# Editing a nanobody against a PUA domain-containing protein

The target is a PUA domain-containing protein from Candidatus Bathyarchaeota archaeon.

Target sequence: MTKISKRHFLKGKETQKLMDEISKNTKIQMRNILGRKPKIELINFDETRIFIVESKALFAFYKKSWIPTLIFEEALNLMPKIIVDMGAVPHVCNGADIMAPGIVEVEGKFQEGDLVTILDEKYKKSIAVGVALKGSEEIVRTKRGKVVKNIHFVGDKLWKFIKSLR

Starting nanobody, numbered sequentially along the chain: EVQLVESGGGLVQPGGSLRLSCAASDYASRIFLIGWYRQAPGKGREFVAAILVGGGTFYADSVKGRFTISRDNSKNTVYLQMNSLRAEDTAVYYCAAETFESSGGDYWGQGTQVTVSS

Predicted structure:
């Protein structure tokens, strides 16, 4: 049973603070995508906060991270990309962190701590959002170990909730 | 354009079983996953289960252990085996396809009615 504790629209000051937080975390100017005064609805359940814009759950505070969700295509398209081989896809969609041997390609520049989008090699579908554990220049030289912490992925609790919204 | 046709709905008693089918059109090669959703009268649409093109499966907590999703690639058909049905499972069940294209929209079937009533 999904427990939703609160659902309400953000006021103007709350909206601006939220826009600043997600813009900072993604390094994308969200006002350029969503406009200056978007109407944003907040859904709280447990420690997860989900933000609805025009009936779409576009971003969340999930697992202590401000992230775009996997349906926020415009934001994901502007983020740096980690492309993984097809063998890694089932593991990523089961919550595994991204390991260096599974990476086929890195697109864009980023530093340790930045958000990245994880794509499959064959179809370039965004399957996860993660936090880089190494910068883009270092990651290409890394041959072993975890290089991205998996935060939000196809099949996770947030994804299932998003797919249940109208 | 992907076209989806559901079948297999009907009336069943609590504790009973049904198997739903979702047949996809000739354009099925663009499909990343197929999911089942349900909508009871006056309620919002609810995620039920999904299957990736590669075979991975996902379930809503409310149906886990009772429902099984599967795929027959030779027939471009996805099945939802529903066991131990409860009154709360009564709804119109829709299948939907998410494609590899980044448009964000799903393709939806017309729905099939499942009624669980004593």
């Amino acid at each position: 049973m999904t427990k939703i504790s609160k659902r309400h629209f953000l006021k103007g000051k709350e909206t601006q603070k939220l826009m600043d937080e997600i813009s900072k975390n993604t390094k994308i100017q969200m006002r350029n995508i969503l406009g200056r005064k978007p109407k944003i609805e907040l859904i709280n359940f447990d420690e997860t906060r989900i933000f609805i814009v025009e009936s779409k759950a576009l971003f969340a505070f999930y697992k202590k991270s401000w992230i775009p969700t996997l349906i926020f295509e415009e934001a994901l398209n502007l983020m740096p990309k980690i492309i993984v081989d097809m063998g890694a896809v089932p593991h990523v969609c089961n919550g595994a962190d991204i390991m260096a041997p599974g990476i086929v390609e890195v697109e864009g520049k980023f530093q340790e701590g930045d958000l990245v989008t994880i794509l499959d090699e064959k179809y370039k579908k965004s399957i996860a959002v993660g936090v880089a554990l190494k910068g883009s220049e270092e990651i290409v030289r890394t041959k072993r170990g975890k290089v991205v912490k998996n935060i939000h992925f196809v099949g996770d609790k947030l994804w299932k909730f998003i797919k249940s919204l109208r | 354009e992907v076209q989806l046709v559901e079948s297999g709905g009907g009336l069943v008693q609590p504790g009973g079983s049904l198997r739903l089918s979702c047949a996809a059109s000739d354009y099925a090669s663009r499909i990343f996953l197929i999911g089942w959703y349900r909508q009871a009268p006056g309620k919002g649409r609810e995620f039920v289960a999904a299957i990736l093109v590669g075979g991975g499966t996902f379930y809503a907590d409310s149906v886990k252990g009772r429902f099984t999703i599967s795929r027959d690639n030779s027939k471009n058909t996805v099945y939802l085996q529903m066991n131990s049905l409860r009154a709360e499972d009564t709804a119109v069940y829709y299948c939907a396809a998410e494609t590899f294209e980044s448009s964000g929209g799903d393709y939806w079937g017309q729905g099939t009615q499942v009624t669980v009533s004593s």

All structures and effects on binding here are a prediction model's presumably reasonable guesses, not measurements.

## G56V

Gly56, in the binder's CDR2, has no steady contact with the target. In the prediction, G56V appears to improve binding. The valine rests against target Pro90, probably adding a small nonpolar contact where glycine had no side chain to offer. This candidate becomes the parent sequence, on which further edits are made.

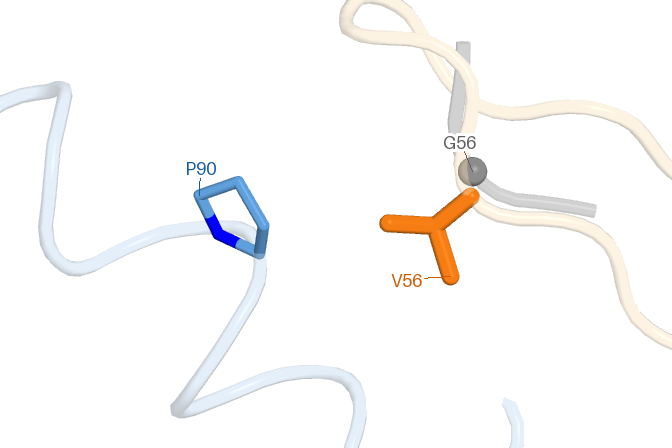
G56V beside target Pro90, with the old residue in gray, the new one in orange and the target in blue. Dashes in these pictures mark polar contacts in a single prediction; the text follows the consensus of the predictions, so the two can differ.

## F58R

Phe58, also in CDR2, lies against target Val154 and Gly155. With F58R, predicted binding stays about where it was, and we keep the parent sequence. The arginine hydrogen-bonds to target Asn94 and the backbones of Cys93 and Gly155, and lies along Gly155 and Lys160. These bonds may only repay the cost of losing the ring and partly burying a charge.

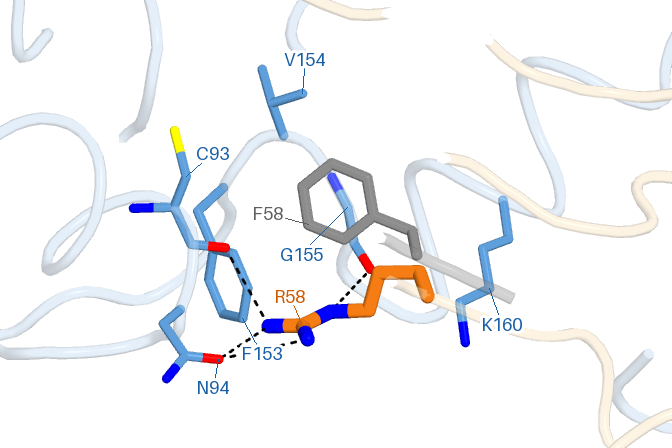
F58R with target Cys93, Asn94, Val154, Gly155 and Lys160.

## D106I

Asp106, in CDR3, forms a salt bridge with target Lys163. The computed outcome for D106I is a large loss against the parent sequence. Isoleucine still touches the lysine but cannot pair with its charge, which is the likely trouble. Aspartate stays.

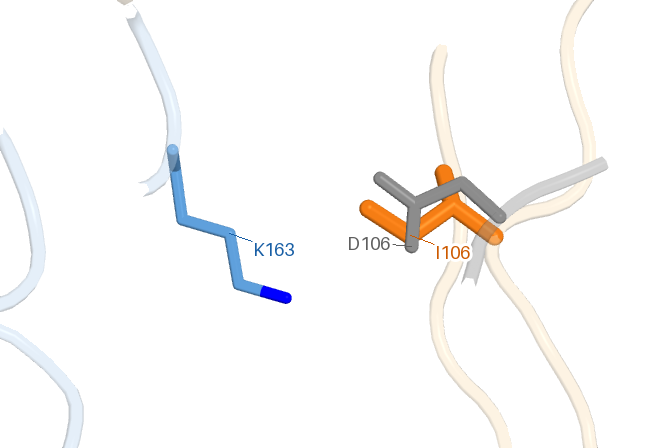
D106I next to target Lys163.

## F32M

Phe32, in CDR1, sits against target Lys125, Ile127 and Val154. For this binder, F32M is predicted to hinder binding severely, and it is dropped. The candidate cannot be placed on the target with confidence, so we have no new contacts to read. Perhaps a flexible chain cannot replace a flat, rigid ring here.

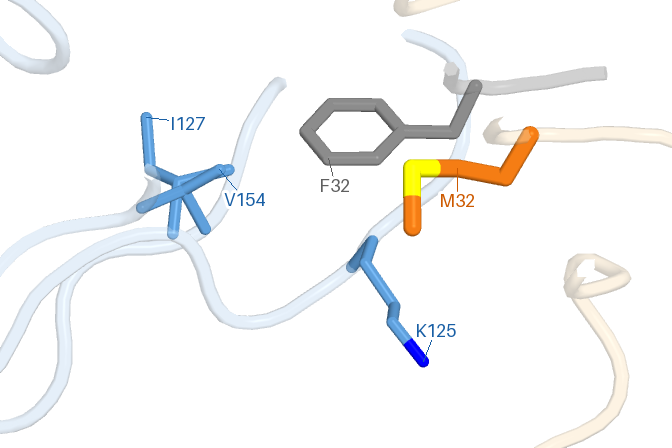
F32M with target Lys125, Ile127 and Val154.

## F32W

The same phenylalanine, with the same three partners, now becomes tryptophan. The binder carrying F32W outperforms the parent sequence in modelled binding and replaces it. Trp32 keeps target Lys125 and trades Ile127 and Val154 for Tyr123. Binder Val53 also reaches Tyr123, while Leu52 leaves target Cys93. The broader ring plausibly suits the loop bearing Tyr123 and Lys125.

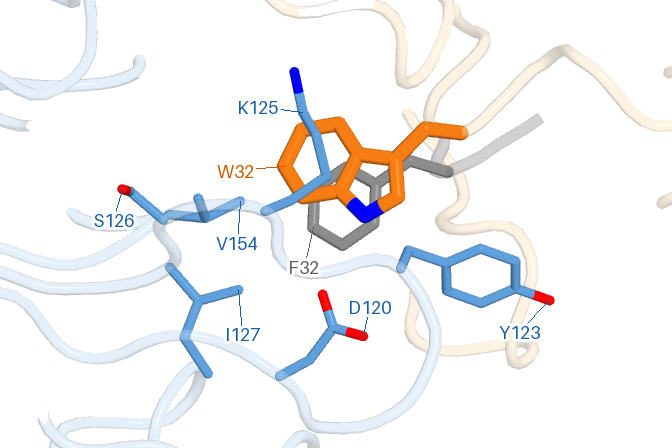
F32W among target Tyr123, Lys125, Ile127 and Val154.

## F58P

Binder Phe58 now touches target Cys93, Val154 and Gly155. Introduced here, F58P leaves the predicted affinity about conserved, and is not carried forward. The binder shifts, setting proline against target Gly155 and Trp159. New packing by binder Phe47, Leu52 and Val56 may offset the loss of salt bridges to target Lys125 and Lys163.

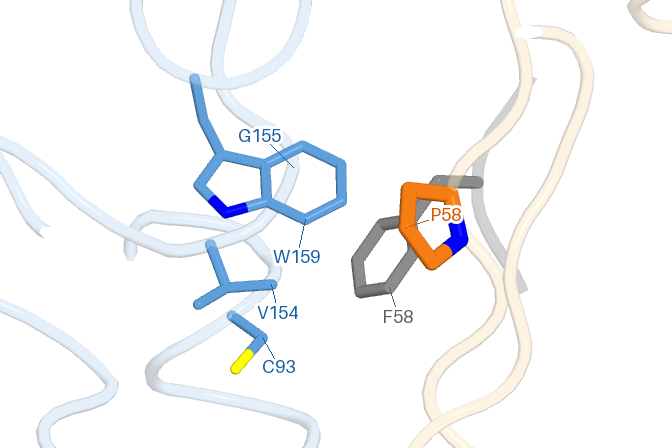
F58P with target Cys93, Val154, Gly155 and Trp159.

## F58Y and Y59T

This candidate changes Phe58, on that same patch, and its CDR2 neighbor Tyr59, whose backbone hydrogen-bonds to target Lys160. Together, F58Y and Y59T appear to impair predicted binding greatly, and neither is kept. Yet Tyr58 retains the ring's contacts and adds a hydrogen bond to the backbone of target Val154, while Thr59 preserves the bond to Lys160. The contacts do not explain the loss, and we cannot assign it to either edit.

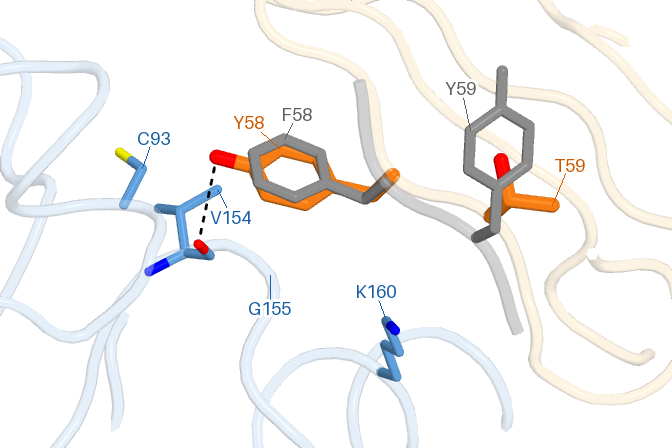
F58Y and Y59T with target Cys93, Val154, Gly155 and Lys160.

## D106F

We return to binder Asp106 and its salt bridge with target Lys163. When it comes to D106F, modelled binding gets worse, so the parent sequence stands. The ring only grazes the lysine, although binder Tyr37 gains a contact with target Ser164. As with isoleucine, a bulky nonpolar group seems a poor exchange for the charge pair.

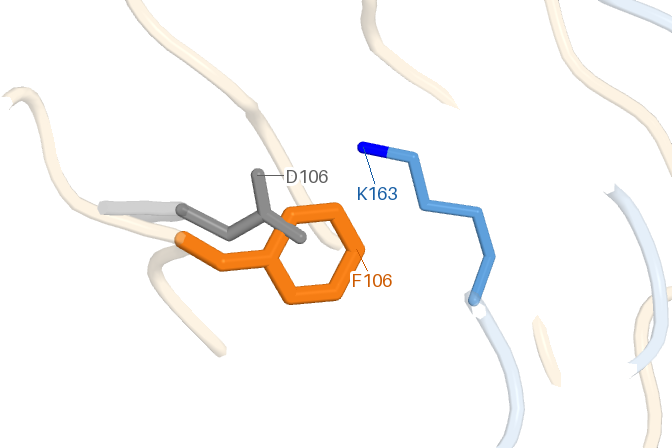
D106F beside target Lys163.

## F58E

F58E puts an acid in place of the binder ring that covers target Cys93, Val154 and Gly155. The predicted outcome is a large loss relative to the parent sequence, and the edit is discarded. Glutamate keeps only the Gly155 contact. It probably pays for shedding water without earning the hydrogen bonds that arginine makes here.

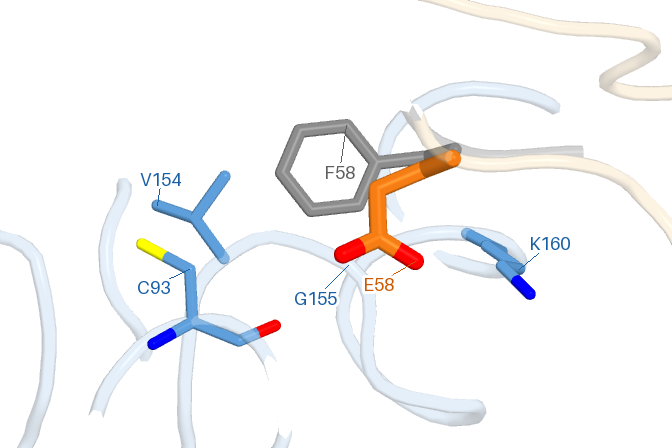
F58E with target Cys93, Val154, Gly155 and Lys160.

## G54I and F58V

In CDR2, Gly54 has no steady partner, while Phe58 still covers target Cys93, Val154 and Gly155. For this binder, G54I and F58V together are predicted to help binding greatly, giving us a new parent sequence.

Ile54 reaches target Met86, Val89 and Tyr123, and Val58 settles against Gly155, Trp159 and Lys160. Elsewhere, binder Trp32 picks up target Ile127 and binder Tyr37 engages target Arg166. Binder Val56 leaves Pro90, and Glu98 loses its salt bridge to target Lys125. Covering a new hydrophobic patch with Ile54 is an attractive explanation, but the smaller residue at 58 may also let the binder reseat, and neither edit is tested alone.

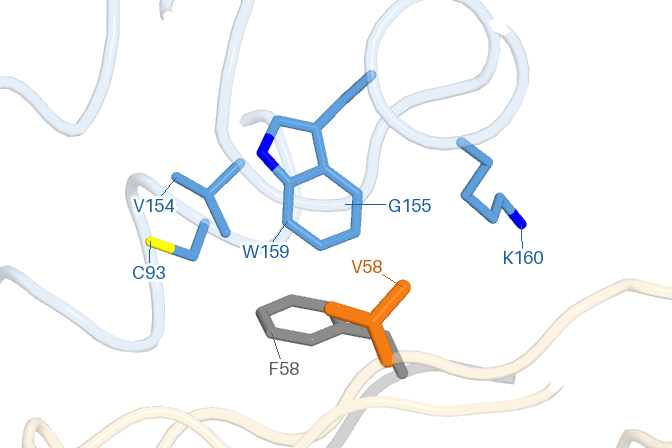
F58V with target Cys93, Val154, Gly155, Trp159 and Lys160.

## D106A

In the new parent sequence, binder Asp106 lies against target Arg166 and forms its salt bridge there. The candidate carrying D106A roughly matches that parent in predicted binding and is not adopted. Alanine hardly reaches Arg166, and binder Tyr37 and Trp108 stop packing against it, while the backbone of binder Ser103 gains a hydrogen bond to target Lys56. The acid therefore seems dispensable in this setting. The earlier losses may reflect its different partner then, or the bulk of the replacements.

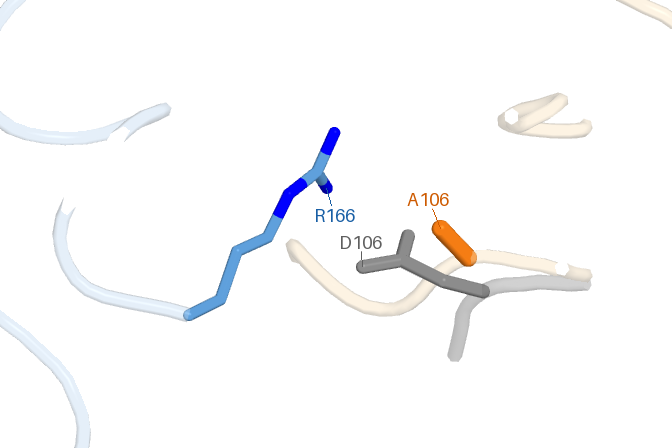
D106A next to target Arg166.

## V56P and G105L

Binder Val56 now touches target Cys93, and Gly105 in CDR3 has no steady contact. Introduced together, V56P and G105L compromise the computed affinity, and both are dropped. Proline touches target Val89 and Cys93, leucine finds no lasting partner, and binder Tyr37 and Glu98 lose their hold on target Arg166. Either edit could restrict its loop's backbone, but we cannot separate their effects.

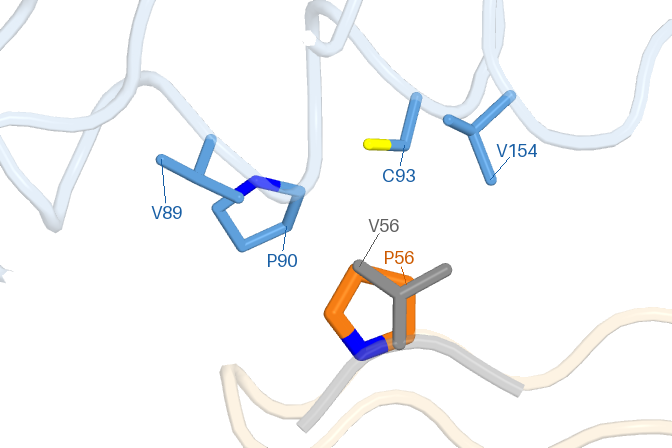
V56P with target Val89, Pro90, Cys93 and Val154.

## F100V

Phe100, in CDR3, leans on target Tyr123 and Lys125. F100V appears to have little effect on predicted binding, so phenylalanine stays. Valine gives up Tyr123 but still touches Lys125, and its backbone hydrogen-bonds to that lysine, which may make up for the missing ring.

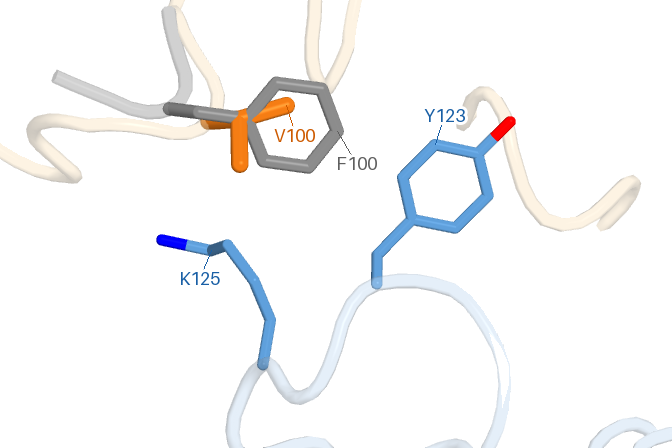
F100V beside target Tyr123 and Lys125.

## D106E

Here the binder aspartate paired with target Arg166 grows by one methylene. With D106E, modelled binding stays essentially where it was, as does the parent sequence. Glutamate keeps both the packing and the salt bridge, presumably because two flexible side chains can absorb the extra length.

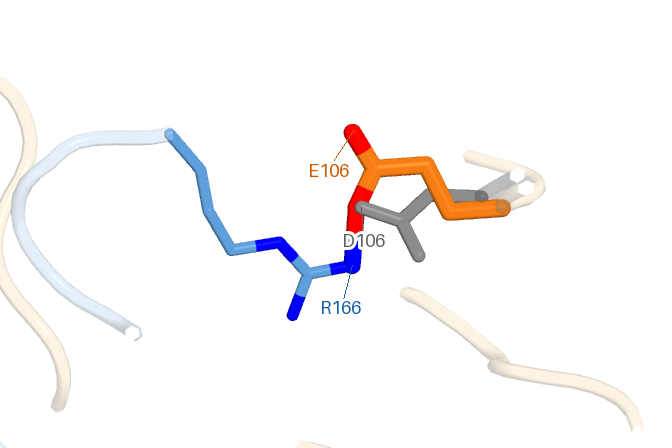
D106E with target Arg166.

## V58M

Binder Val58 sits against target Gly155, Trp159 and Lys160. Compared with the parent sequence, the expected outcome for V58M is a loss, so valine remains. Methionine trades Lys160 for Val154, and binder Trp32, Phe47 and Val56 lose contact with target Tyr123, Lys163 and Cys93, respectively. Although Val56 regains Pro90, the longer chain seems to unsettle packing well beyond its own site.

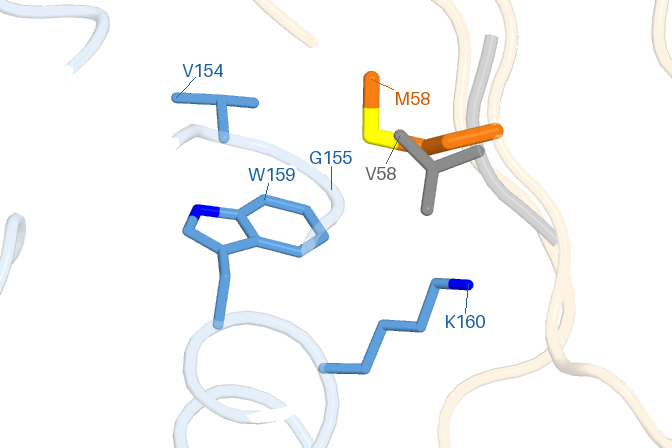
V58M among target Val154, Gly155, Trp159 and Lys160.

## S103N

Ser103, in CDR3, only brushes target Lys56 and Glu73. For this binder, S103N is about neutral in the prediction and is not retained. Asparagine just skims Lys56, suggesting a rim position where neither side chain contributes much.

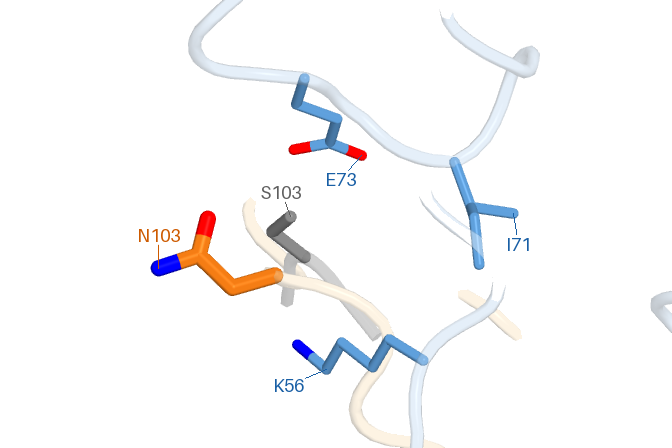
S103N with target Lys56, Ile71 and Glu73.

## V53M

Val53, in CDR2, touches target Tyr123. The binder carrying V53M about equals the parent sequence in computed binding, and we keep valine. Methionine meets the same tyrosine and nothing new, so its extra length apparently goes unused.

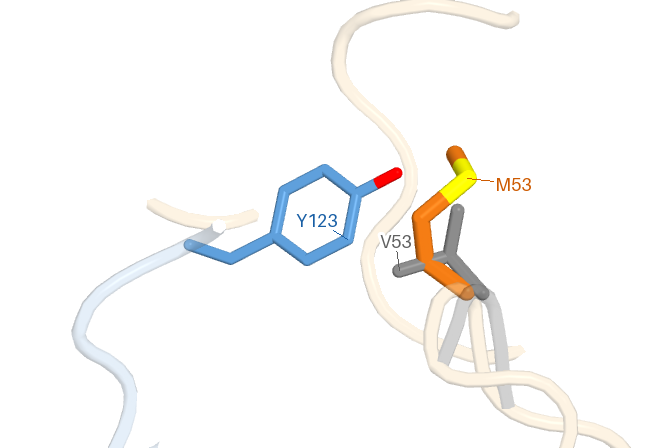
V53M beside target Tyr123.

## W32F and V58I

Binder Trp32 contacts target Tyr123, Lys125 and Ile127, and binder Val58 contacts Gly155, Trp159 and Lys160. Introduced together, W32F and V58I lower the predicted affinity, and the parent sequence stands. Both new side chains touch target Val154, with Phe32 giving up Tyr123 and Ile58 giving up Lys160. Binder Ile54, Val56 and Asp61 lose target Met86, Cys93 and Lys160, respectively, though salt bridges to Lys125 and Lys163 return. The result fits the earlier preference for tryptophan, but V58I may contribute too.

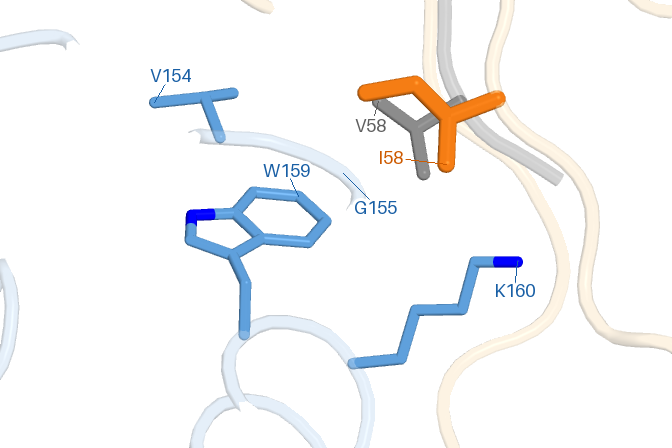
V58I with target Val154, Gly155, Trp159 and Lys160.

## The design with F32W, G54I, G56V and F58V

The best design overall is: EVQLVESGGGLVQPGGSLRLSCAASDYASRIWLIGWYRQAPGKGREFVAAILVIGVTVYADSVKGRFTISRDNSKNTVYLQMNSLRAEDTAVYYCAAETFESSGGDYWGQGTQVTVSS

It is predicted to bind far better than the starting nanobody, and its interface is modelled with confidence.

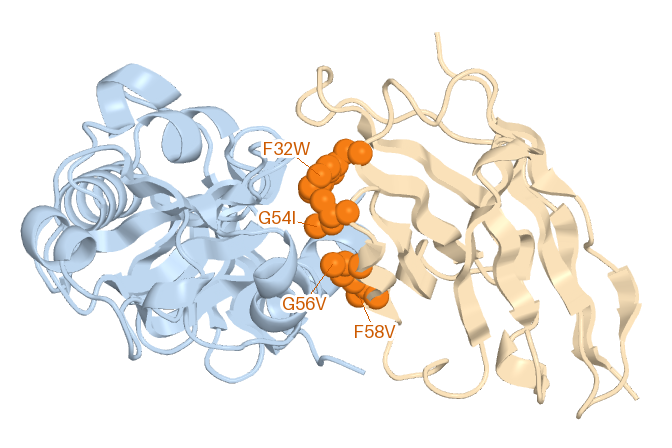
The whole final complex, with the target in pale blue, the binder in pale orange and the side chains changed by F32W, G54I, G56V and F58V as orange spheres.

## What this target wants from a binder

The predictions favor a large aromatic at binder position 32, with tryptophan spanning target Tyr123, Lys125 and Ile127. In CDR2 they favor branched nonpolar side chains: Val56 by target Cys93 and, as a pair, Ile54 on Met86, Val89 and Tyr123 with Val58 on Gly155, Trp159 and Lys160.

Unedited residues hold the target's C-terminal helix and tail. Binder Leu33, Tyr37, Phe47 and Trp108 supply packing, while Asp61 and Glu98 supply acids for target Lys160, Lys163 and Arg166. In the final setting, binder position 106 accepts either acid or alanine, and positions 53, 100 and 103 each tolerate the one alternative tried.

The predictions argue against methionine at 32, glutamate or methionine at 58, and bulky nonpolar residues at 106, at least while it faces target Lys163. They also disfavor F58Y with Y59T, V56P with G105L, and W32F with V58I. Added hydrogen bonds at 58 bring no predicted gain, whereas every improvement comes with new nonpolar packing from CDR1 or CDR2.